The target is a glycosyltransferase family 9 protein from Sphingomonadaceae.

Target sequence: MSEPLEIIVSPFSNSLVRDWPGASYSALIQLLLESLPAEVLIRVIGTQSQAMRADEIVRSLDAARVFNDCGRYAWAVVEAALGRASCVIGNNSGIAHLAARLGIPTVCVFGGSHQRAEWRPIGPNVTIISRAIWCSPCHLDRLAQCHHDKACLREIGPAEVAKAVMAGMARERNMPKKHMAERI

Starting minibinder sequence: SEEEELIREAEEFAERFIRAMEEEGFDEEELRERFEEYMREHEERFEEREEELEGMSRGGRFMYYVMDTMLDLVREFRPSDEVVEAFLY

Modelled complex:
């Protein structure tokens, strides 16, 4: 039975200071499309109010493989959608925490506003990508308060995130499920 | 201390969540009773989760349990998307 090959991208949060730049998400998605089989689909999720921002992220990407699903998932559906994903990528937000809790391969682009050790998503297949920078943790909750142009997030490159996605998906696929008693 | 601040933040987060639920017509006494029960369940399962929470302070673990409990209450009470969006996204 083949696994569904859907990747979910959750690029927004309830605080802009925690959001990895939209251009970075666009570049990440392009790299994934180039590196993964043609049947892999990528879905960008968020609230209805975030749909226009998601349109900007996906505007130049292959519309046959990348979808703006903002506003399409009431909460009752979100958990099921995440559970079917091959990987979830996003900011430090409730979506990343939920995906990690469900055991889905999760890559979290973790901004410098919070202590990583205390606030990271928790799960069996989680990769946290962050930068040690002198202003972190800054405890800011509004973008206008940041005078460093979110350097902690801007310095995280799309290629590093794409590699983490590929590694997370490969770890899940390479476990020999037929031989559960021999899990070395 | 940082730990005490994390606990205070978690308590404030929980209170805001309960108020948002209450504003939608859910009963405050029932919400708090269920919240306390879920918190107790999460705390009783600590040994099963010790590896997952490695490196997290007592305050960080408390916040994590509060977030887990919030998700349990959302699943049980099914509040509006407005509440979920305020606390999940």
């Amino acid at each position: 039975m083949s696994e569904p090959l859907e990747i979910i991208v959750s690029p927004f949060s309830n605080s802009l200071v925690r959001d990895w730049p939209g251009a970075s998400y666009s570049a990440l998605i392009q790299l994934l499309l180039e590196s993964l089989p043609a049947e892999v689909l990528i879905r960008v999720i968020g609230t209805q109010s975030q749909a226009m921002r998601a349109d900007e992220i996906v505007r130049s990407l292959d519309a046959a493989r990348v979808f703006n699903d903002c506003g399409r998932y009431a909460w009752a559906v979100v958990e099921a959608a995440l559970g079917r994903a091959s990987c979830v990528i996003g900011n430090n937000s409730g979506i990343a925490h939920l995906a990690a809790r469900l055991g889905i391969p999760t890559v979290c682009v973790f901004g410098g506003s919070h202590q990583r050790a205390e606030w990271r998503p928790i799960g069996p297949n989680v990769t946290i990508i962050s930068r040690a920078i002198w202003c972190s943790p800054c405890h800011l909750d509004r973008l206008a308060q940041c005078h460093h142009d979110k350097a902690c997030l801007r310095e995280i490159g799309p290629a590093e995130v794409a590699k983490a996605v590929m590694a997370g998906m490969a770890r899940e696929r390479n476990m020999p499920k037929k031989h559960m008693a021999e899990r070395i | 201390s940082e730990e005490e601040e994390l606990i205070r933040e978690a308590e404030e987060f929980a209170e805001r969540f309960i108020r948002a639920m209450e504003e939608e017509g859910f009963d405050e006494e029932e919400l708090r009773e269920r919240f306390e029960e879920y918190m107790r369940e999460h705390e009783e399962r600590f040994e099963e989760r010790e590896e997952e929470l490695e490196g997290m302070s007592r305050g960080g673990r408390f916040m994590y349990y509060v977030m887990d409990t919030m998700l349990d209450l959302v699943r049980e009470f099914r509040p509006s998307d407005e509440v979920v969006e305020a606390f999940l996204y």

All structures and binding effects described here are predicted by computation, and none has been measured.

## Variant 1

What happens with L to R at position 6 and E to T at position 85 of the binder?

Computed binding goes down, so the starting sequence remains the working design. In helix 1, R6 forms a salt bridge with target E118 but gives up leucine's packing against target W119. T85 still touches target T47, while binder E2 loses its hydrogen bond to target Q115. The new charge pair may not repay these losses.

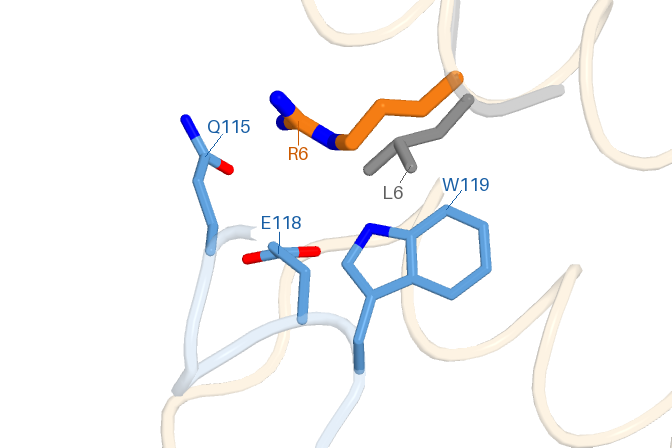
L to R at position 6 near target Q115, E118 and W119, with the old side chain gray, the new one orange and target residues blue. Dashes in these pictures mark polar contacts in a single prediction; some don't hold up in repeat predictions, and the text doesn't count them.

## Variant 2

How does the binder fare with D to W at position 72 and D to M at position 81?

It ranks worse. In helix 3, D72 pairs with target R101, whereas the uncharged tryptophan finds no steady partner. Position 81 trades contact with target A74 for W75. The missing salt bridge is a plausible cause, though neither substitution is tested alone.

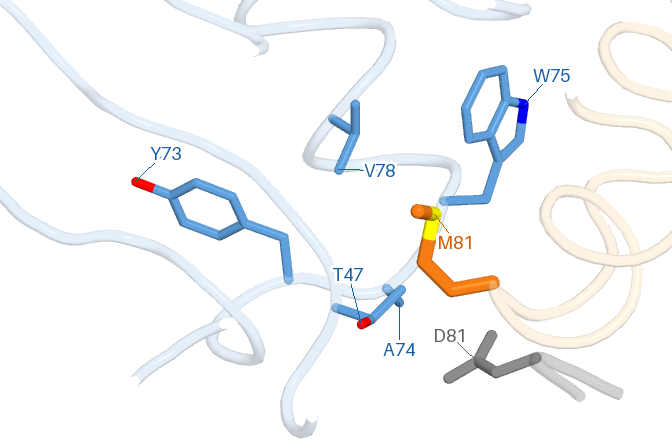
D to M at position 81, near target A74 and W75.

## Variant 3

What follows from E to Y at position 54 and E to P at position 85?

The predicted effect is negative. Loop position 54 loses its backbone hydrogen bond to target R120, and P85 no longer rests on target T47. Binder A86 and Y89 also lose backbone hydrogen bonds to target N14. Proline lacks an amide hydrogen and may distort the end of helix 4.

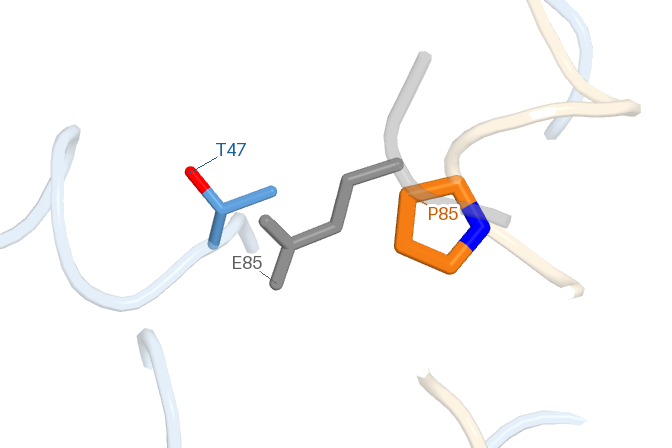
E to P at position 85, beside target T47.

## Variant 4

Do D to W at position 72 and R to Y at position 78 help or hurt?

They are expected to hurt greatly. Beforehand, D72 forms a salt bridge with target R101, and loop residue R78 only grazes target A76. The variant cannot be placed reliably on the target, so there are no new contacts to explain the drop.

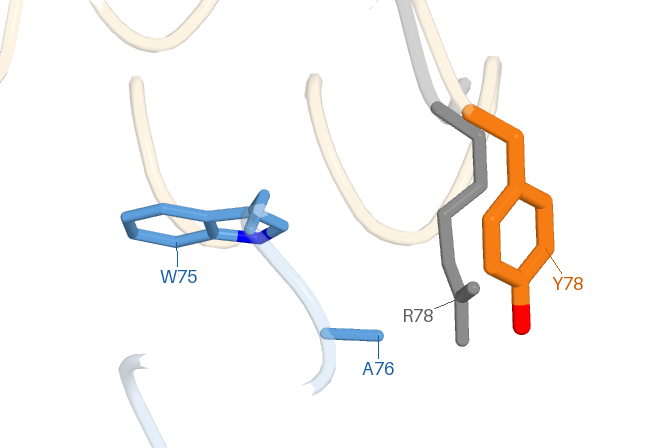
R to Y at position 78, with target W75 and A76.

## Variant 5

What comes of D to Q at position 81 and L to F at position 88?

Computed binding goes up sharply, and this becomes the working design. Both positions lie in helix 4. Q81 keeps contact with target A74 and adds a hydrogen bond to the backbone of target W75. F88 retains the packing on W75 and the backbone hydrogen bond to target G94, adding another to target I95. Glutamine's longer reach and phenylalanine's broad ring may both seat the helix more snugly.

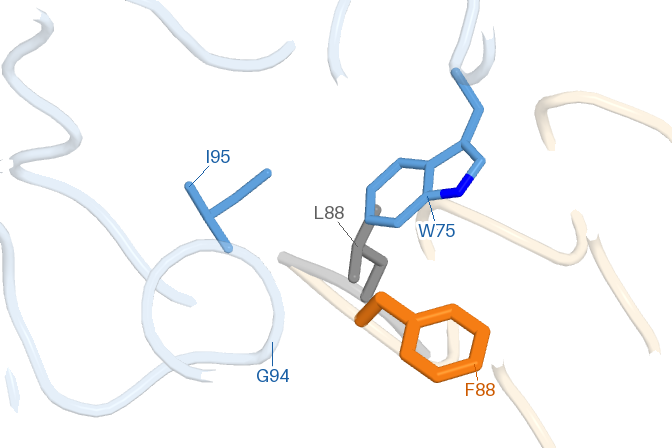
L to F at position 88, with target W75, G94 and I95.

## Variant 6

Where do E to R at position 2 and M to A at position 63 leave the design?

It ranks better, and both substitutions carry forward. E2's hydrogen bond to target Q115 gives way to an R2 salt bridge with target E118, plus packing and a hydrogen bond with target H139. In helix 3, the smaller A63 still touches target W119. A positive charge seems to suit E118's surroundings, although the alanine may contribute too.

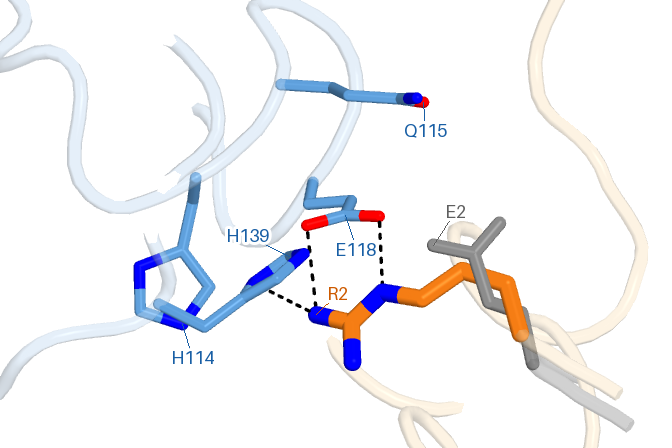
E to R at position 2, near target Q115, E118 and H139.

## Variant 7

What is the effect of G to S at position 60 and Y to A at position 64?

The variant outperforms the working design in silico and replaces it. Where glycine has no steady contact, serine packs against target E118 and hydrogen bonds to its backbone. A64 still touches target I122, now joined by binder Y65, and binder M67 reaches target G94. Adding a hydroxyl while removing a bulky ring may let helix 3 settle closer, despite lost contacts with target R101 and R120.

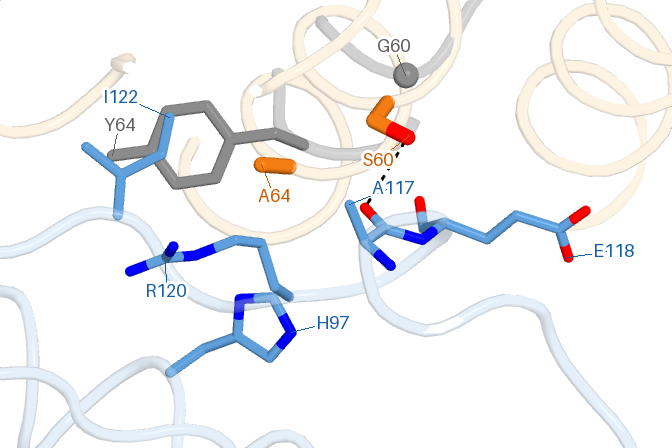
Y to A at position 64 and G to S at position 60, near target E118, R120 and I122.

## Variant 8

How do E to H at position 52 and L to F at position 71 perform?

The pair underperforms in silico. H52 touches target G123 and P124 just as glutamate does. F71 keeps leucine's contacts with target W75, H97 and L98 and adds G94 and R101, but binder M67 loses its own contact with G94. The larger ring may crowd its neighbor.

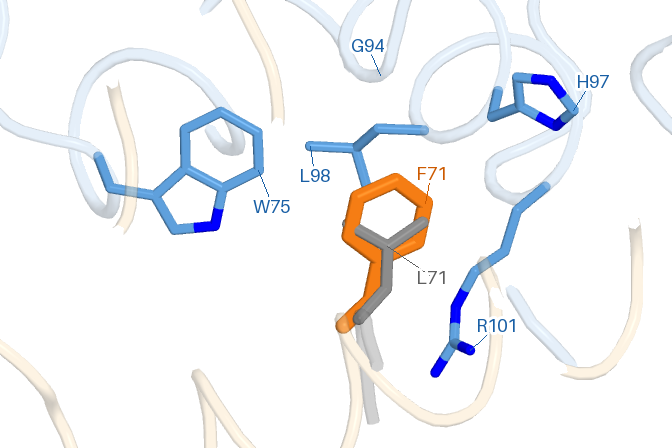
L to F at position 71, among target W75, G94, H97, L98 and R101.

## Variant 9

What about M to Q at position 67 and Y to S at position 89?

The predicted effect is strongly negative. M67 spans target G94, H97 and W119, while the polar glutamine keeps only H97. The terminal Y89 lies against target G46, T47, W75 and I95, whereas serine merely brushes the surface. Both substitutions remove nonpolar packing, which probably accounts for the drop.

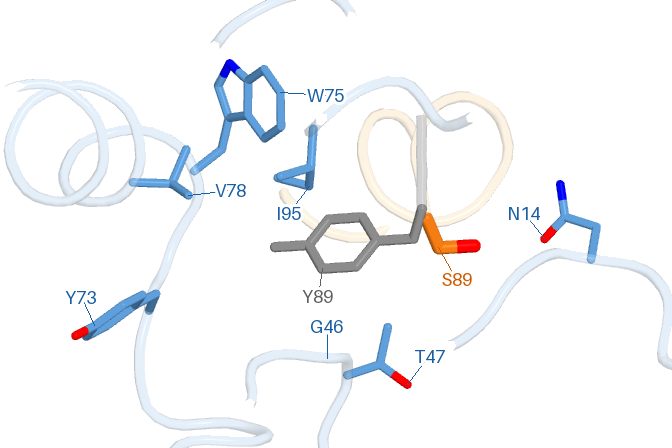
Y to S at position 89, near target G46, T47, W75 and I95.

## Variant 10

How does the design respond to A to V at position 63 and E to L at position 85?

It ranks far worse. V63 still meets target W119 and L85 still meets target T47, so their direct contacts explain little. Elsewhere, binder A10, L53 and M56 lose packing against target W119, I122 and R120, respectively. Branched valine might push these surfaces apart, but its effect cannot be separated from leucine's.

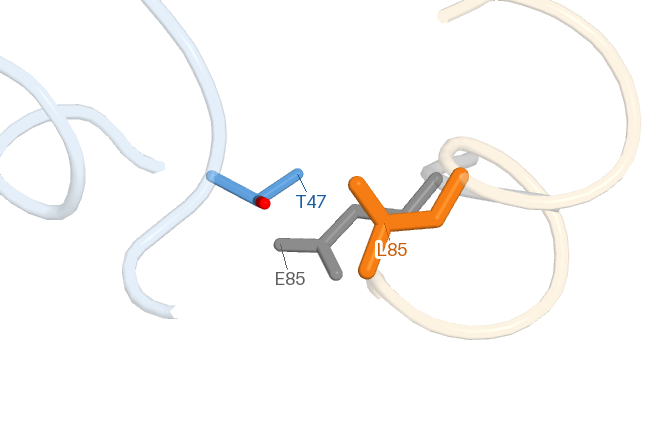
E to L at position 85, beside target T47.

## Variant 11

What if E to L at position 85 comes with F to Y at position 88?

Computed binding goes down. The binder shifts, leaving L85 with only glancing contacts. Y88 reaches target N14, S93 and H97 but lacks phenylalanine's packing on target W75 and backbone hydrogen bonds to G94 and I95. The added hydroxyl may fit poorly there, although L85 could share the blame.

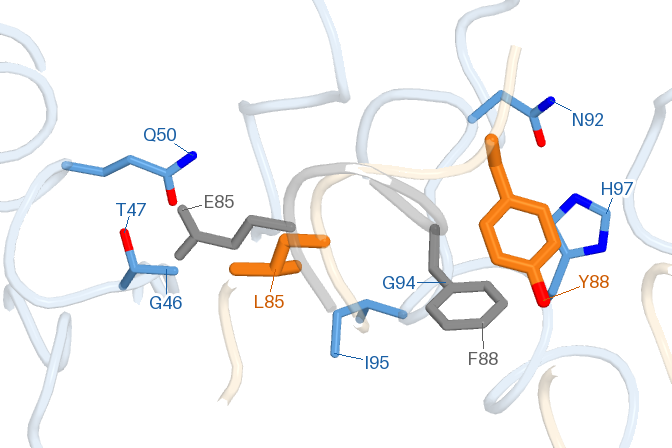
F to Y at position 88 and E to L at position 85 near target T47, G94 and I95, with the old binder laid onto the new pose.

## Variant 12

What results from A to I at position 64 and E to Q at position 85?

Together they are expected to hurt. I64 and Q85 keep their respective target partners, I122 and T47. However, binder Y65 loses contact with I122, and binder S60 loses its hydrogen bond to target E118. Isoleucine's bulk may undo the close fit of helix 3.

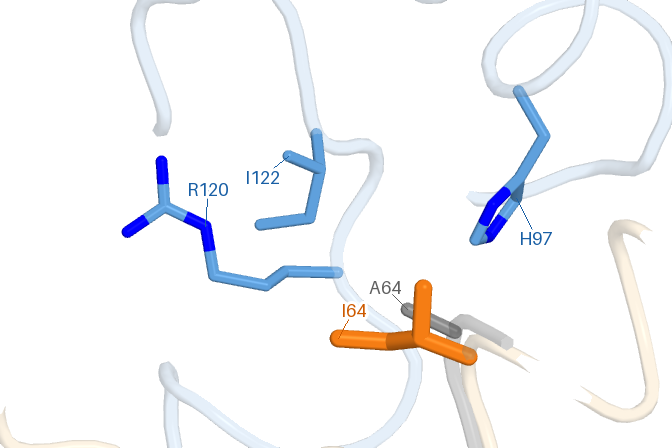
A to I at position 64, near target H97, R120 and I122.

## Variant 13

How do L to F at position 6 and E to I at position 52 compare with the working design?

They rank about the same and are not kept. F6 lies against target E118 and W119 as leucine does, suggesting that either hydrophobic side chain serves. In helix 2, I52 keeps contact with target G123 but loses P124.

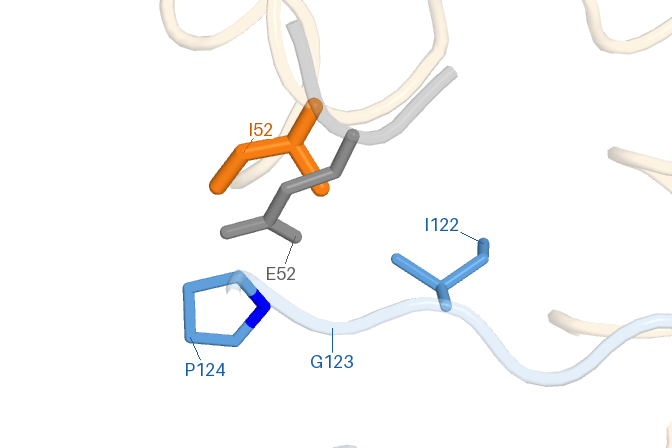
E to I at position 52, near target I122, G123 and P124.

## Variant 14

What happens with R to H at position 2 and L to F at position 53?

Computed binding is essentially unchanged, and the working design stays. H2 replaces the salt bridge to target E118 with a hydrogen bond and loses target H139, while F53 still rests on target I122. A new salt bridge from binder R78 to target E79 may help offset losses that include binder S60's hydrogen bond.

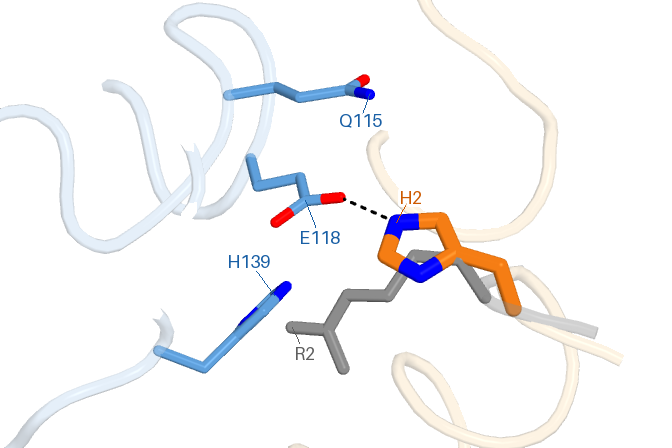
R to H at position 2, with target Q115, E118 and H139.

## Variant 15

What do E to R at position 9 and F to H at position 87 do?

The predicted effect is roughly neutral, and neither is adopted. E9 hardly reaches target W119, whereas R9 forms a salt bridge with target D141. Position 87 remains peripheral, just brushing target N14. Binder R2 and S60 lose their polar bonds to target E118, possibly canceling the gain.

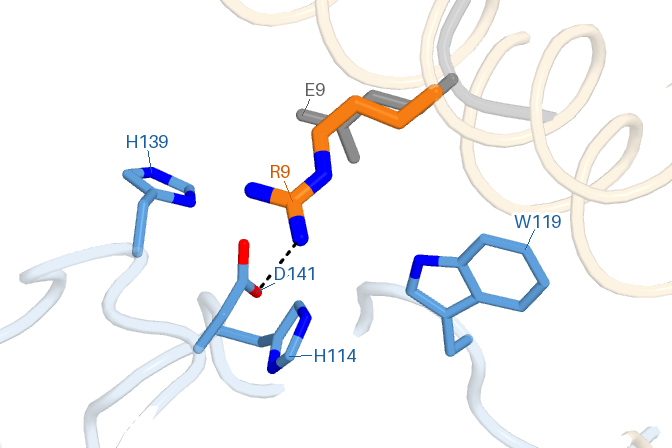
E to R at position 9, near target W119, H139 and D141.

## Variant 16

How does the binder fare with E to M at position 9 and F to G at position 88?

It underperforms by a wide margin in silico. M9 gains packing against target W119, but G88 loses the contact with target W75 and the backbone hydrogen bonds to G94 and I95. The binder shifts and sheds several distant contacts. Glycine, flexible and without a side chain, probably cannot anchor helix 4.

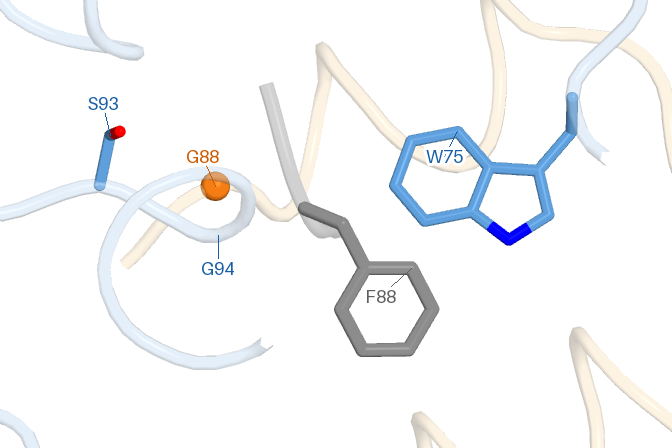
F to G at position 88, with target W75, S93 and G94.

## What the predictions favor

The best design is variant 7, which ranks far better than the start. It carries E to R at position 2, G to S at 60, M to A at 63, Y to A at 64, D to Q at 81 and L to F at 88.

Final sequence: SREEELIREAEEFAERFIRAMEEEGFDEEELRERFEEYMREHEERFEEREEELEGMSRGSRFAAYVMDTMLDLVREFRPSQEVVEAFFY

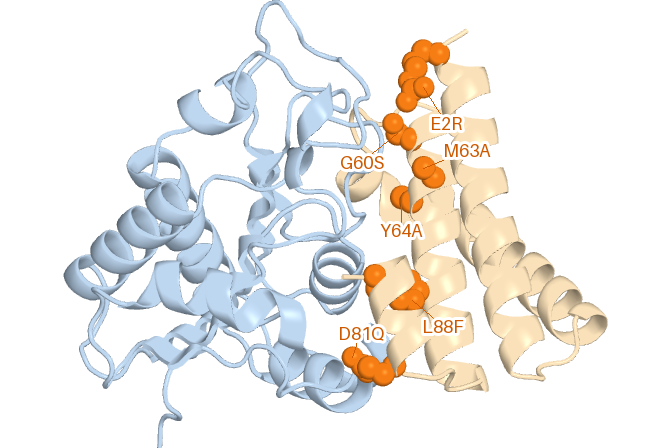
The final complex, with the target pale blue, the binder pale orange and side chains that differ from the start as orange spheres.

Because the substitutions come in pairs, preferences at single positions are inferences. The predictions favor substantial hydrophobic side chains at binder M67, L71, F88 and Y89, covering the target surface around W75, G94, I95 and H97. Near target W119 and I122, they favor small residues at binder positions 63 and 64, and accept leucine or phenylalanine at 6 and 53.

The favored polar contacts run from binder R2 and S60 to target E118, from binder Q81 to the backbone of target W75, and from the acidic binder D68 and D72 to target R101. Histidine also appears tolerated at position 2.

The predictions argue against glycine or tyrosine at binder position 88, polar replacements that remove packing at 67 and 89, added bulk at 63, 64 or 71, and tryptophan at 72. They also favor keeping binder E85, since every variant that replaces it ranks worse, although its contact with target T47 does not reveal why.